Nanobody design against SpoVG

A strand-borne phenylalanine, flanked by glutamate and lysine, marks the site this nanobody addresses on the putative septation protein SpoVG from Thermoanaerobacter sp. All structures and binding effects described here are computed, and none is measured.

Target: MEITDVRVRKLNEEGKMKAVVSVTFDNEFVVHDIKVIEGQNGLFIAMPSRKTPEGEFKDIAHPINSDTRNKLQSAILKEYEKAKEQEAAHKE

Starting nanobody: QVQLVESGGGLVQPGRSLRLSCAASGYTGGFAYEAWYRQAPGKQRELVASINYDDSTYYADSVKGRFTISRDNGKNTVYLQMNSLKPEDTAVYYCNVNGYDYWGQGTQVTVSS

Modelled complex:
Amino acid sequence: MEITDVRVRKLNEEGKMKAVVSVTFDNEFVVHDIKVIEGQNGLFIAMPSRKTPEGEFKDIAHPINSDTRNKLQSAILKEYEKAKEQEAAHKE
Amino acid sequence: QVQLVESGGGLVQPGRSLRLSCAASGYTGGFAYEAWYRQAPGKQRELVASINYDDSTYYADSVKGRFTISRDNGKNTVYLQMNSLKPEDTAVYYCNVNGYDYWGQGTQVTVSS
């Protein structure tokens, strides 16, 4: 399974949710609404989730092993930093 | 692949307090959603408290005002402060992250006079 596209759909300068991204796998499958979150130890990703009527949040799609999680997070954070730098350059 | 280790349970008298801790490993970075559940003998596991990445919280009606969920994302640790404990709070307490179907051993809390 290869990551074939990462698109930053939205950038937020304020708050802990810094970006919303979409990721395409093998040019065949896309996951929307992946979030870049600023935690106390740096940035991490949150997968799209559903809120149950009982108030629980559950990821509806997520990696199931460390290698896939790290690959996905690294690809997204790389694209996020690129998008952030490009926006900063245009706002000067 | 997430590993969860709960601690801090014990036997206490009604009206006393306990602080539960949950250490999460096998996942780098933070979690978007962290929660505490409990399960009493012969009952289903129920949501007790949760906290989102934006610090919004939820509490079951039975614990609202007595329990407080918090986290230290620097240590991948989530806490449950339990005040004014009642016999009805007796259960094994489990933490959970992102709603994954991975559970630790839990920590037993017993409130009895």

Numbering is sequential along each chain and follows no antibody scheme. At the start, binder Y33 and N52 rest against that phenylalanine, target F57. CDR1 also reaches target R69, CDR2 meets target K16, M17 and I37, and CDR3 lies along target D59 and H62. Each step mutates the incumbent, the best binder so far.

Step 1. G29I and N52G change a CDR1 glycine that grazes target F44 and a CDR2 asparagine resting on target F57. Given both, the variant is expected to fall far short of the incumbent in binding. No reliable pose emerges, so crowding at 29 and lost packing at 52 both remain possible causes.

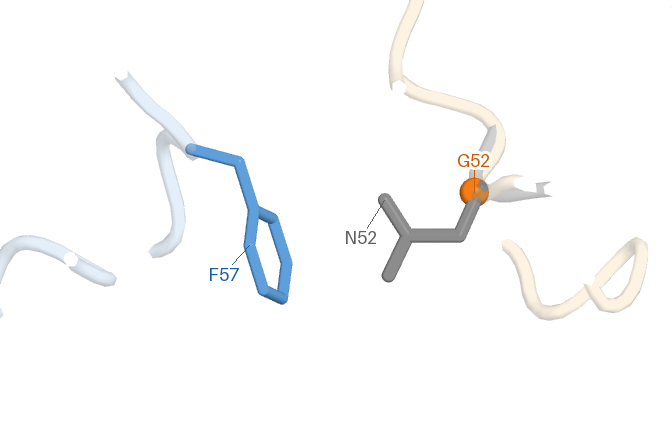
N52G overlaid on the earlier pose near target F57, with the old residue gray, the new one orange and target residues blue. Each close-up shows one of several predicted models, with close polar atoms joined by dashes; the text goes by what most predictions agree on, which may be fewer bonds.

Step 2. Y27N, G29K and A32S alter CDR1, where Y27 lies against target R69, G29 skims target F44, and A32 skims target F44 and A46. For predicted binding, the set is highly detrimental. The variant cannot be placed with confidence, and no single mutation can be blamed.

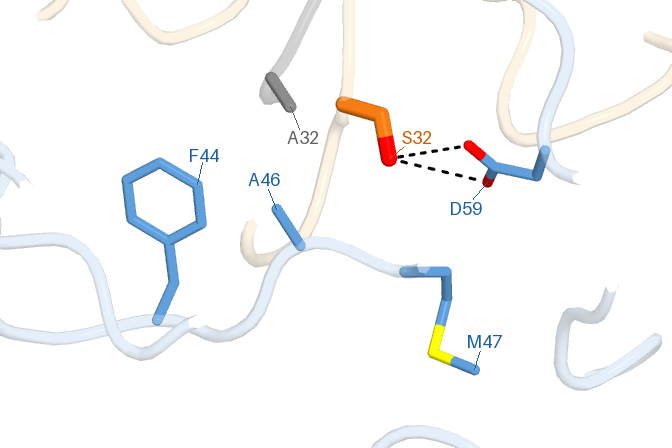
A32S with target F44, A46, M47 and D59.

Step 3. Y53T shortens the CDR2 tyrosine that covers target M17 and I37. What this does to modelled binding is weaken it sharply. The pose is uncertain, but threonine is probably too small to cover that hydrophobic patch.

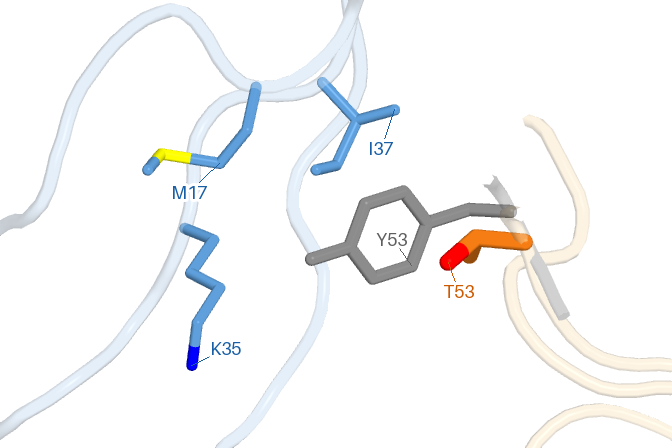
Y53T with target M17, K35 and I37.

Step 4. G30L and Y53I replace a glycine at the edge of target F44 and the tyrosine on target M17 and I37. Relative to the incumbent, the pair is predicted to bind far worse. Its contacts are unresolved. Hydrophobicity alone may not suffice at 53, though G30L confounds that reading.

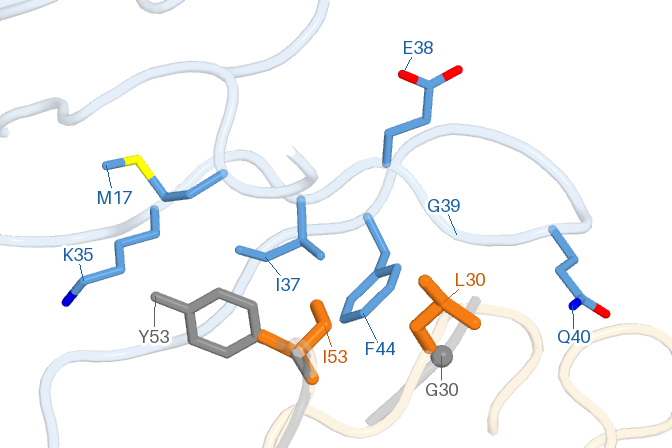
Y53I and G30L overlaid on the earlier pose, near target M17, I37, G39 and F44.

Step 5. G29L, G30I and G99F add bulk to three glycines, the first two brushing target F44 and the last brushing target F57 and K58. Checked in silico, they look like a major downgrade. No dependable pose is found, perhaps because the loops need the room or flexibility of at least one of these glycines.

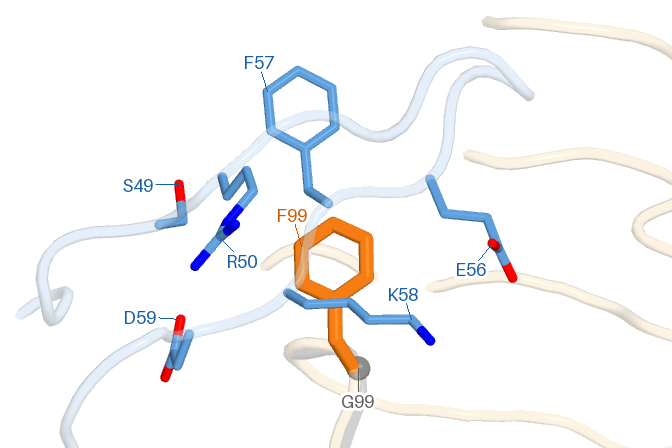
G99F overlaid on the earlier pose, near target F57, K58 and D59.

Step 6. G30S and F31G change two light contacts with target F44, while Y53F takes the hydroxyl off the ring on target M17 and I37. With all three, expected binding falls far below the incumbent's. The pose is unclear, and the combination cannot show whether the hydroxyl itself matters.

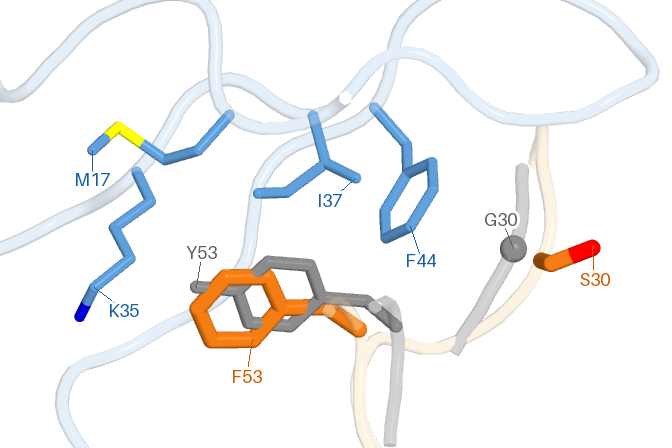
Y53F and G30S with target M17, K35, I37 and F44.

Step 7. Y27W, Y53K and Y100L replace the tyrosines on target R69, on target M17 and I37, and on target D59 and H62, respectively. For computed binding, this is severely detrimental. No trustworthy pose results. A charge at the hydrophobic patch is one plausible cost, and leucine cannot make the side-chain hydrogen bond that Y100 makes to target D59.

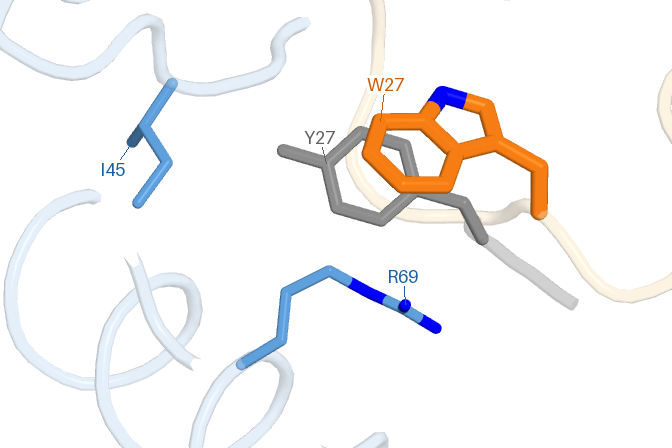
Y27W overlaid on the earlier pose, near target I45 and R69.

Step 8. Y100D puts an acid in place of the CDR3 tyrosine that hydrogen-bonds to target D59 and leans on it and target H62. Its predicted effect is to weaken binding. Binder D100 forms a salt bridge with target R69 but sits close to target D59, and binder N98 loses its backbone hydrogen bond and packing with that residue. Repulsion between the acids likely outweighs the new bridge.

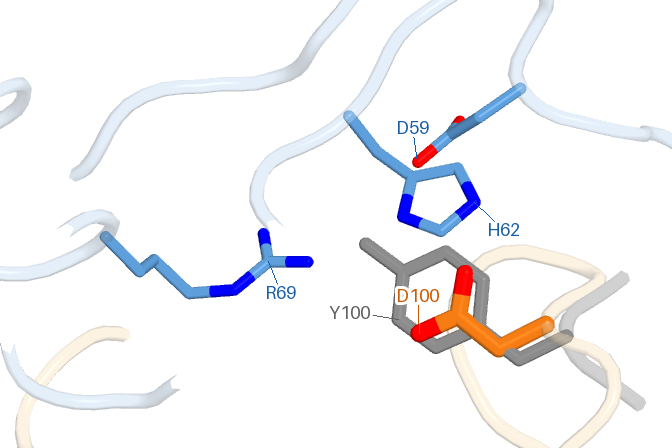
Y100D with target D59, H62 and R69.

Step 9. Y33I replaces a ring that lies on target E56 and F57 and bonds to the latter's backbone, while D55S removes the acid paired with target K16. Relative to the incumbent, the variant is modelled to bind worse. I33 keeps only the packing on target F57, S55 has no stable partner, and binder T28 loses its hydrogen bond to target N70. Any of these losses could contribute.

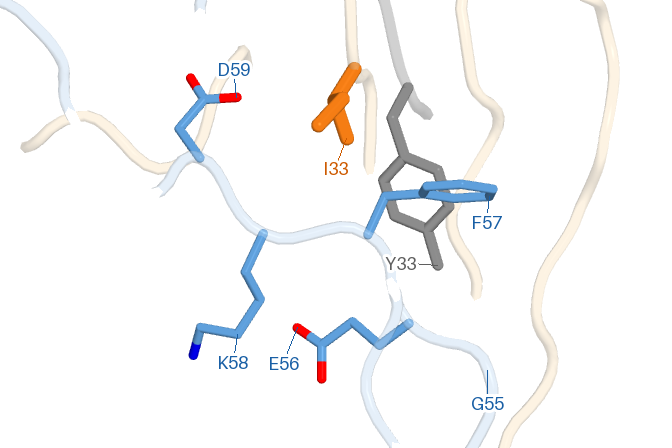
Y33I with target G55 through D59.

Step 10. Y100Q substitutes a neutral amide for the tyrosine on target D59 and H62. In silico it looks like an upgrade, and it becomes the incumbent. Q100 keeps the hydrogen bond to target D59 and the packing on both residues, although binder N98 stops packing against target D59. A neutral donor seems to suit this acidic neighbor, but the contacts do not explain the advantage over tyrosine.

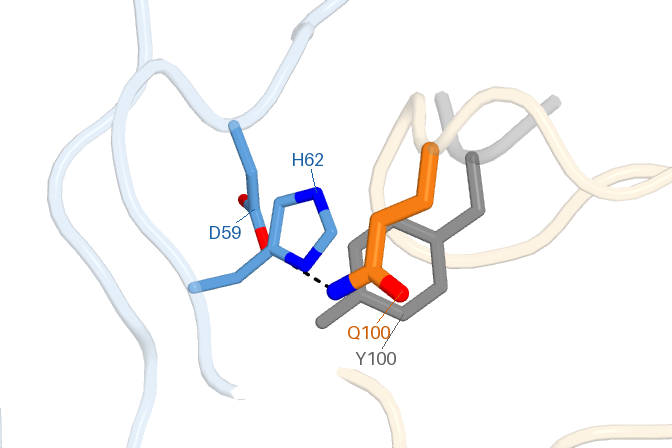
Y100Q with target D59 and H62.

Step 11. Y27W enlarges the ring on target R69, and N52H replaces an asparagine that now only grazes target F57. Given the pair, the variant is expected to surpass the incumbent in binding, and both mutations are kept. W27 stays on target R69, H52 packs against target F57, and the binder G26 backbone regains a hydrogen bond to target R69. A broad indole suits arginine and an imidazole suits phenylalanine, so either mutation may help.

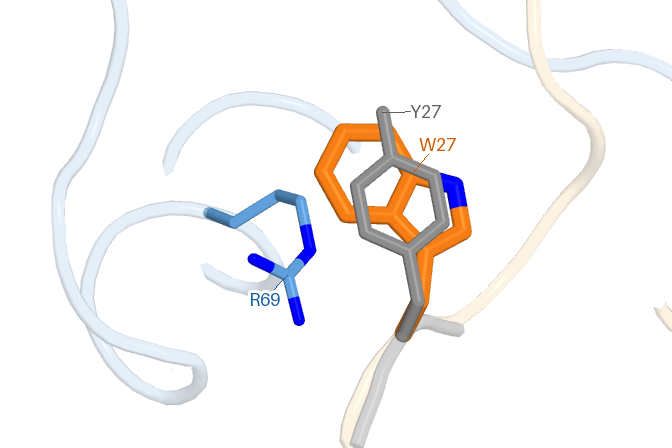
Y27W with target R69.

Step 12. Y53V trims the tyrosine, which now spans target K16, M17 and I37. For predicted binding, the mutation is strongly detrimental. V53 reaches only target I37, supporting the inference from step 3 that a short, branched side chain covers too little of the patch.

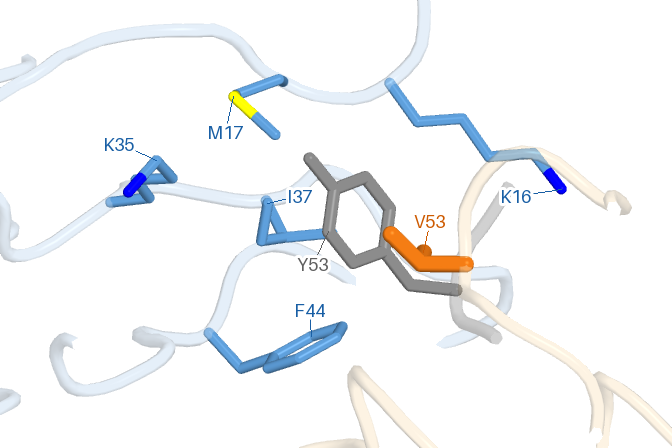
Y53V with target K16, M17, K35, I37 and F44.

Step 13. G26L changes a glycine whose backbone bonds to target S66 and R69, while G30Q and Y58N change residues that skim target F44 and E54, respectively. What the trio does to modelled binding is strengthen it, and all three carry forward. Q30 lies against target G39, N41 and F44 and hydrogen-bonds to the backbone of target Q40 and G42. N58 bonds to the backbone of target E54, whereas L26 gives up the glycine's bonds and only brushes target S66. Amides pairing with exposed loop backbone plausibly supply the gain, although no mutation is tested alone.

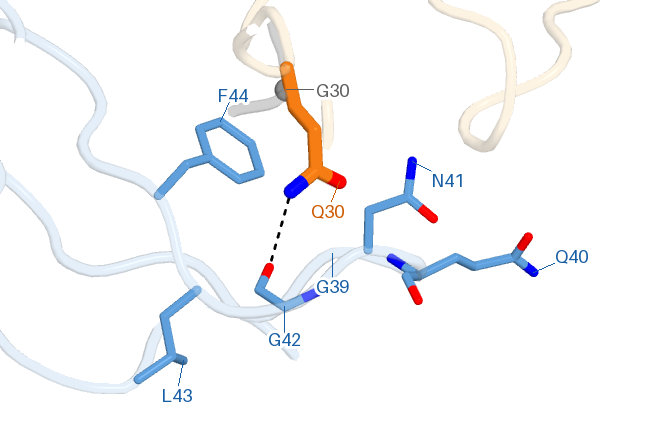
G30Q with target G39 through F44.

Step 14. H52E exchanges the ring on target F57 for a carboxylate. Relative to the incumbent, it is predicted to bind worse. E52 makes only glancing contact with target K51 and F57, so it probably gives up packing without gaining a salt bridge in return.

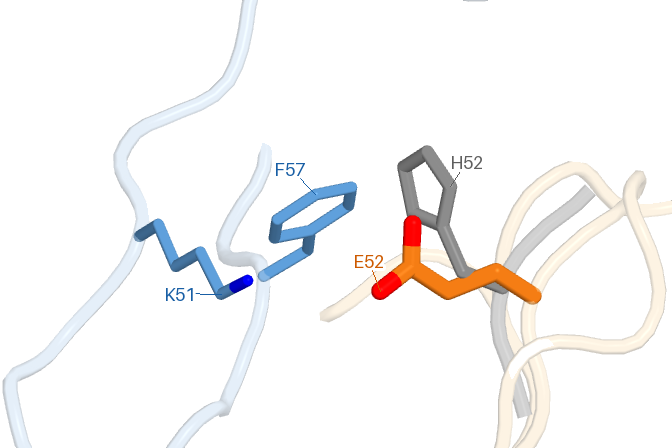
H52E with target K51 and F57.

Step 15. L26Q, G29L and G99D alter residues in faint contact with target S66, target R69 and target F57 through D59, respectively. Checked computationally, they look like a downgrade. D99 bridges to target R69 and packs against target H62, but lies near target D59. Binder N76, V97 and N98 gain hydrogen bonds, while binder W27 leaves target R69 and binder N73 and Q100 lose their bonds to target N41 and D59. Charge repulsion may contribute, as in step 8, but G99D is not isolated.

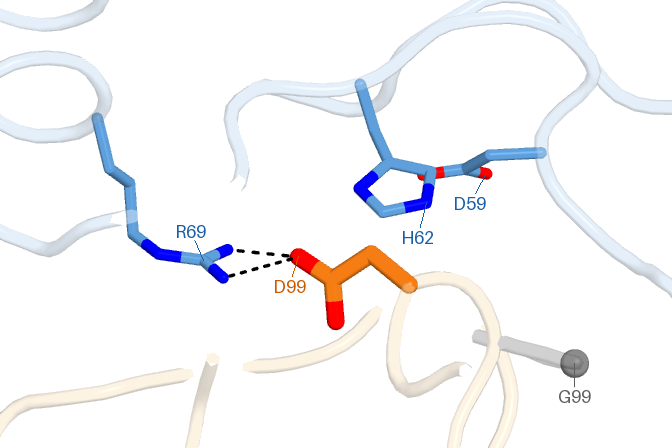
G99D with target D59, H62 and R69, the old binder overlaid on the new pose.

Step 16. W27D and Y33A remove the rings on target R69 and on target E56 and F57. With both, the variant is expected to bind far less well than the incumbent. D27 merely grazes target N70, and A33 retains only target F57. Binder L47 and S50 gain contacts around target G55, while binder Q30 and Q100 lose packing on target G39 and D59. The lost aromatic surface is the likely cost, and the new acid forms no bridge with target R69.

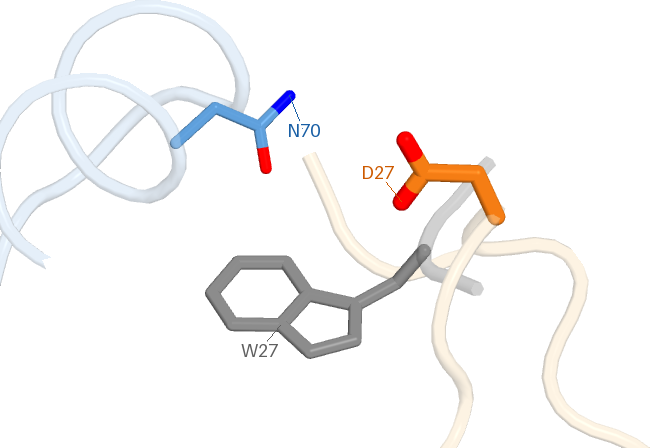
W27D with target N70, the old binder overlaid on the new pose.

Step 17. T28E places an acid at a CDR1 position that lightly touches target R69. For computed binding it is about neutral, so the incumbent stays. E28 hydrogen-bonds to target R69 through its own backbone, which suggests that the added charge contributes little.

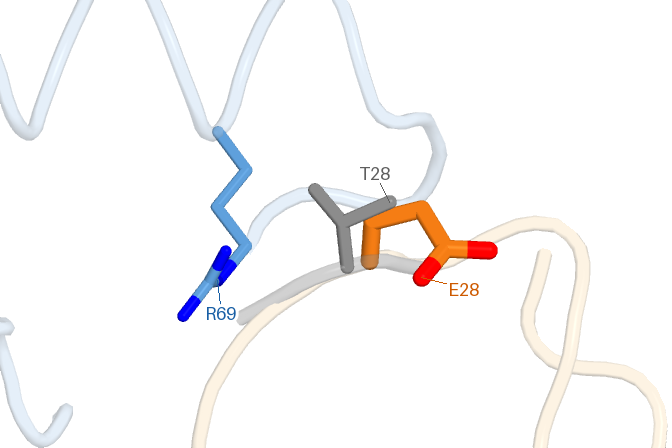
T28E with target R69.

Step 18. F31V shrinks a residue at the margin of target F44, and D55E lengthens the acid paired with target K16. Together they leave predicted binding about as it is, and neither is kept. V31 remains marginal, E55 preserves the salt bridge, and binder N98 gains packing on target D59. Both positions seem to tolerate changes that preserve their contacts.

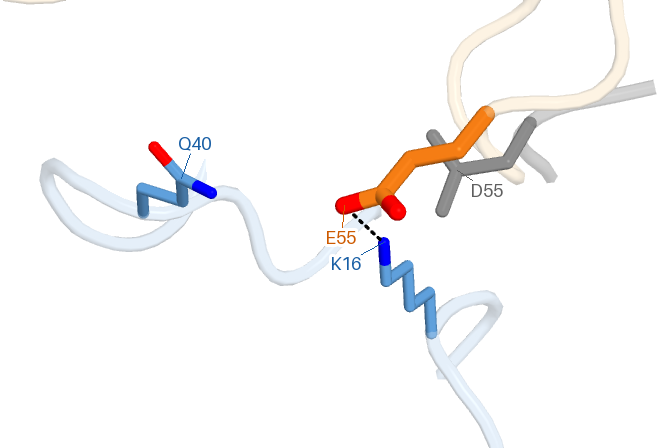
D55E with target K16 and Q40.

Step 19. A32I enlarges the alanine seated on target A46. Relative to the incumbent, it is expected to bind far worse. I32 contacts both target F44 and A46, but binder Q30 and N73 lose contacts with target N41, and binder D55 loses its bridge to target K16. The extra bulk probably pushes the neighboring loops out of position.

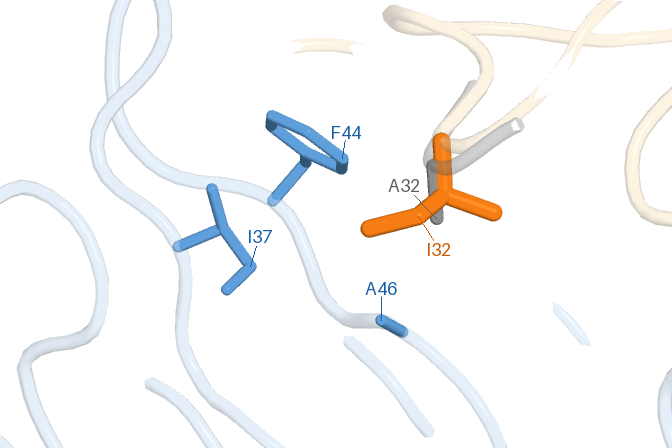
A32I with target I37, F44 and A46.

The best design is the incumbent from step 13, carrying G26L, Y27W, G30Q, N52H, Y58N and Y100Q. Its interface is modelled with confidence, and it is predicted to bind far better than the starting nanobody.

Final nanobody: QVQLVESGGGLVQPGRSLRLSCAASLWTGQFAYEAWYRQAPGKQRELVASIHYDDSTNYADSVKGRFTISRDNGKNTVYLQMNSLKPEDTAVYYCNVNGQDYWGQGTQVTVSS

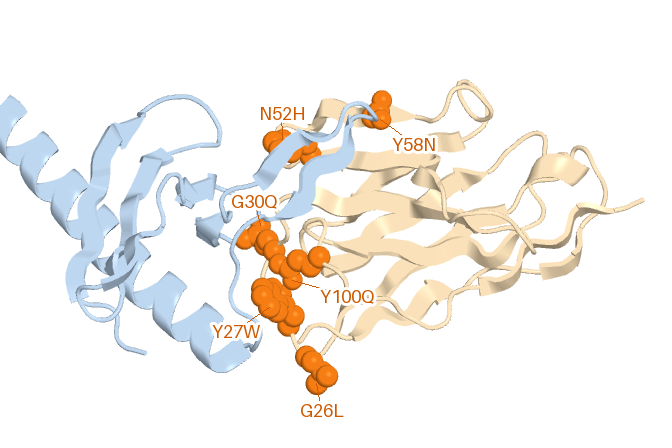
The final complex, with the target pale blue, the binder pale orange and side chains that differ from the start as orange spheres.

The predictions favor a binder with rings at four positions: tyrosine at 53 over target M17 and I37, tyrosine at 33 on target E56 and F57, histidine at 52 on target F57, and tryptophan at 27 on target R69. They also favor neutral amides, with glutamine at 100 beside target D59 and H62, glutamine at 30 along the target loop from G39 to G42, and asparagine at 58 by the backbone of target E54. Position 32 does best small, and either aspartate or glutamate at 55 can pair with target K16. Single mutations support the preferences at 32, 52, 53 and 100, while the others rest on combinations.

The predictions disfavor shrinking binder Y53, adding bulk at 32, and placing an acid at 52 or close to target D59, even where that acid also reaches target R69. Every variant that replaces binder G29 fares worse too, although always alongside other mutations, so keeping that glycine is the cautious choice.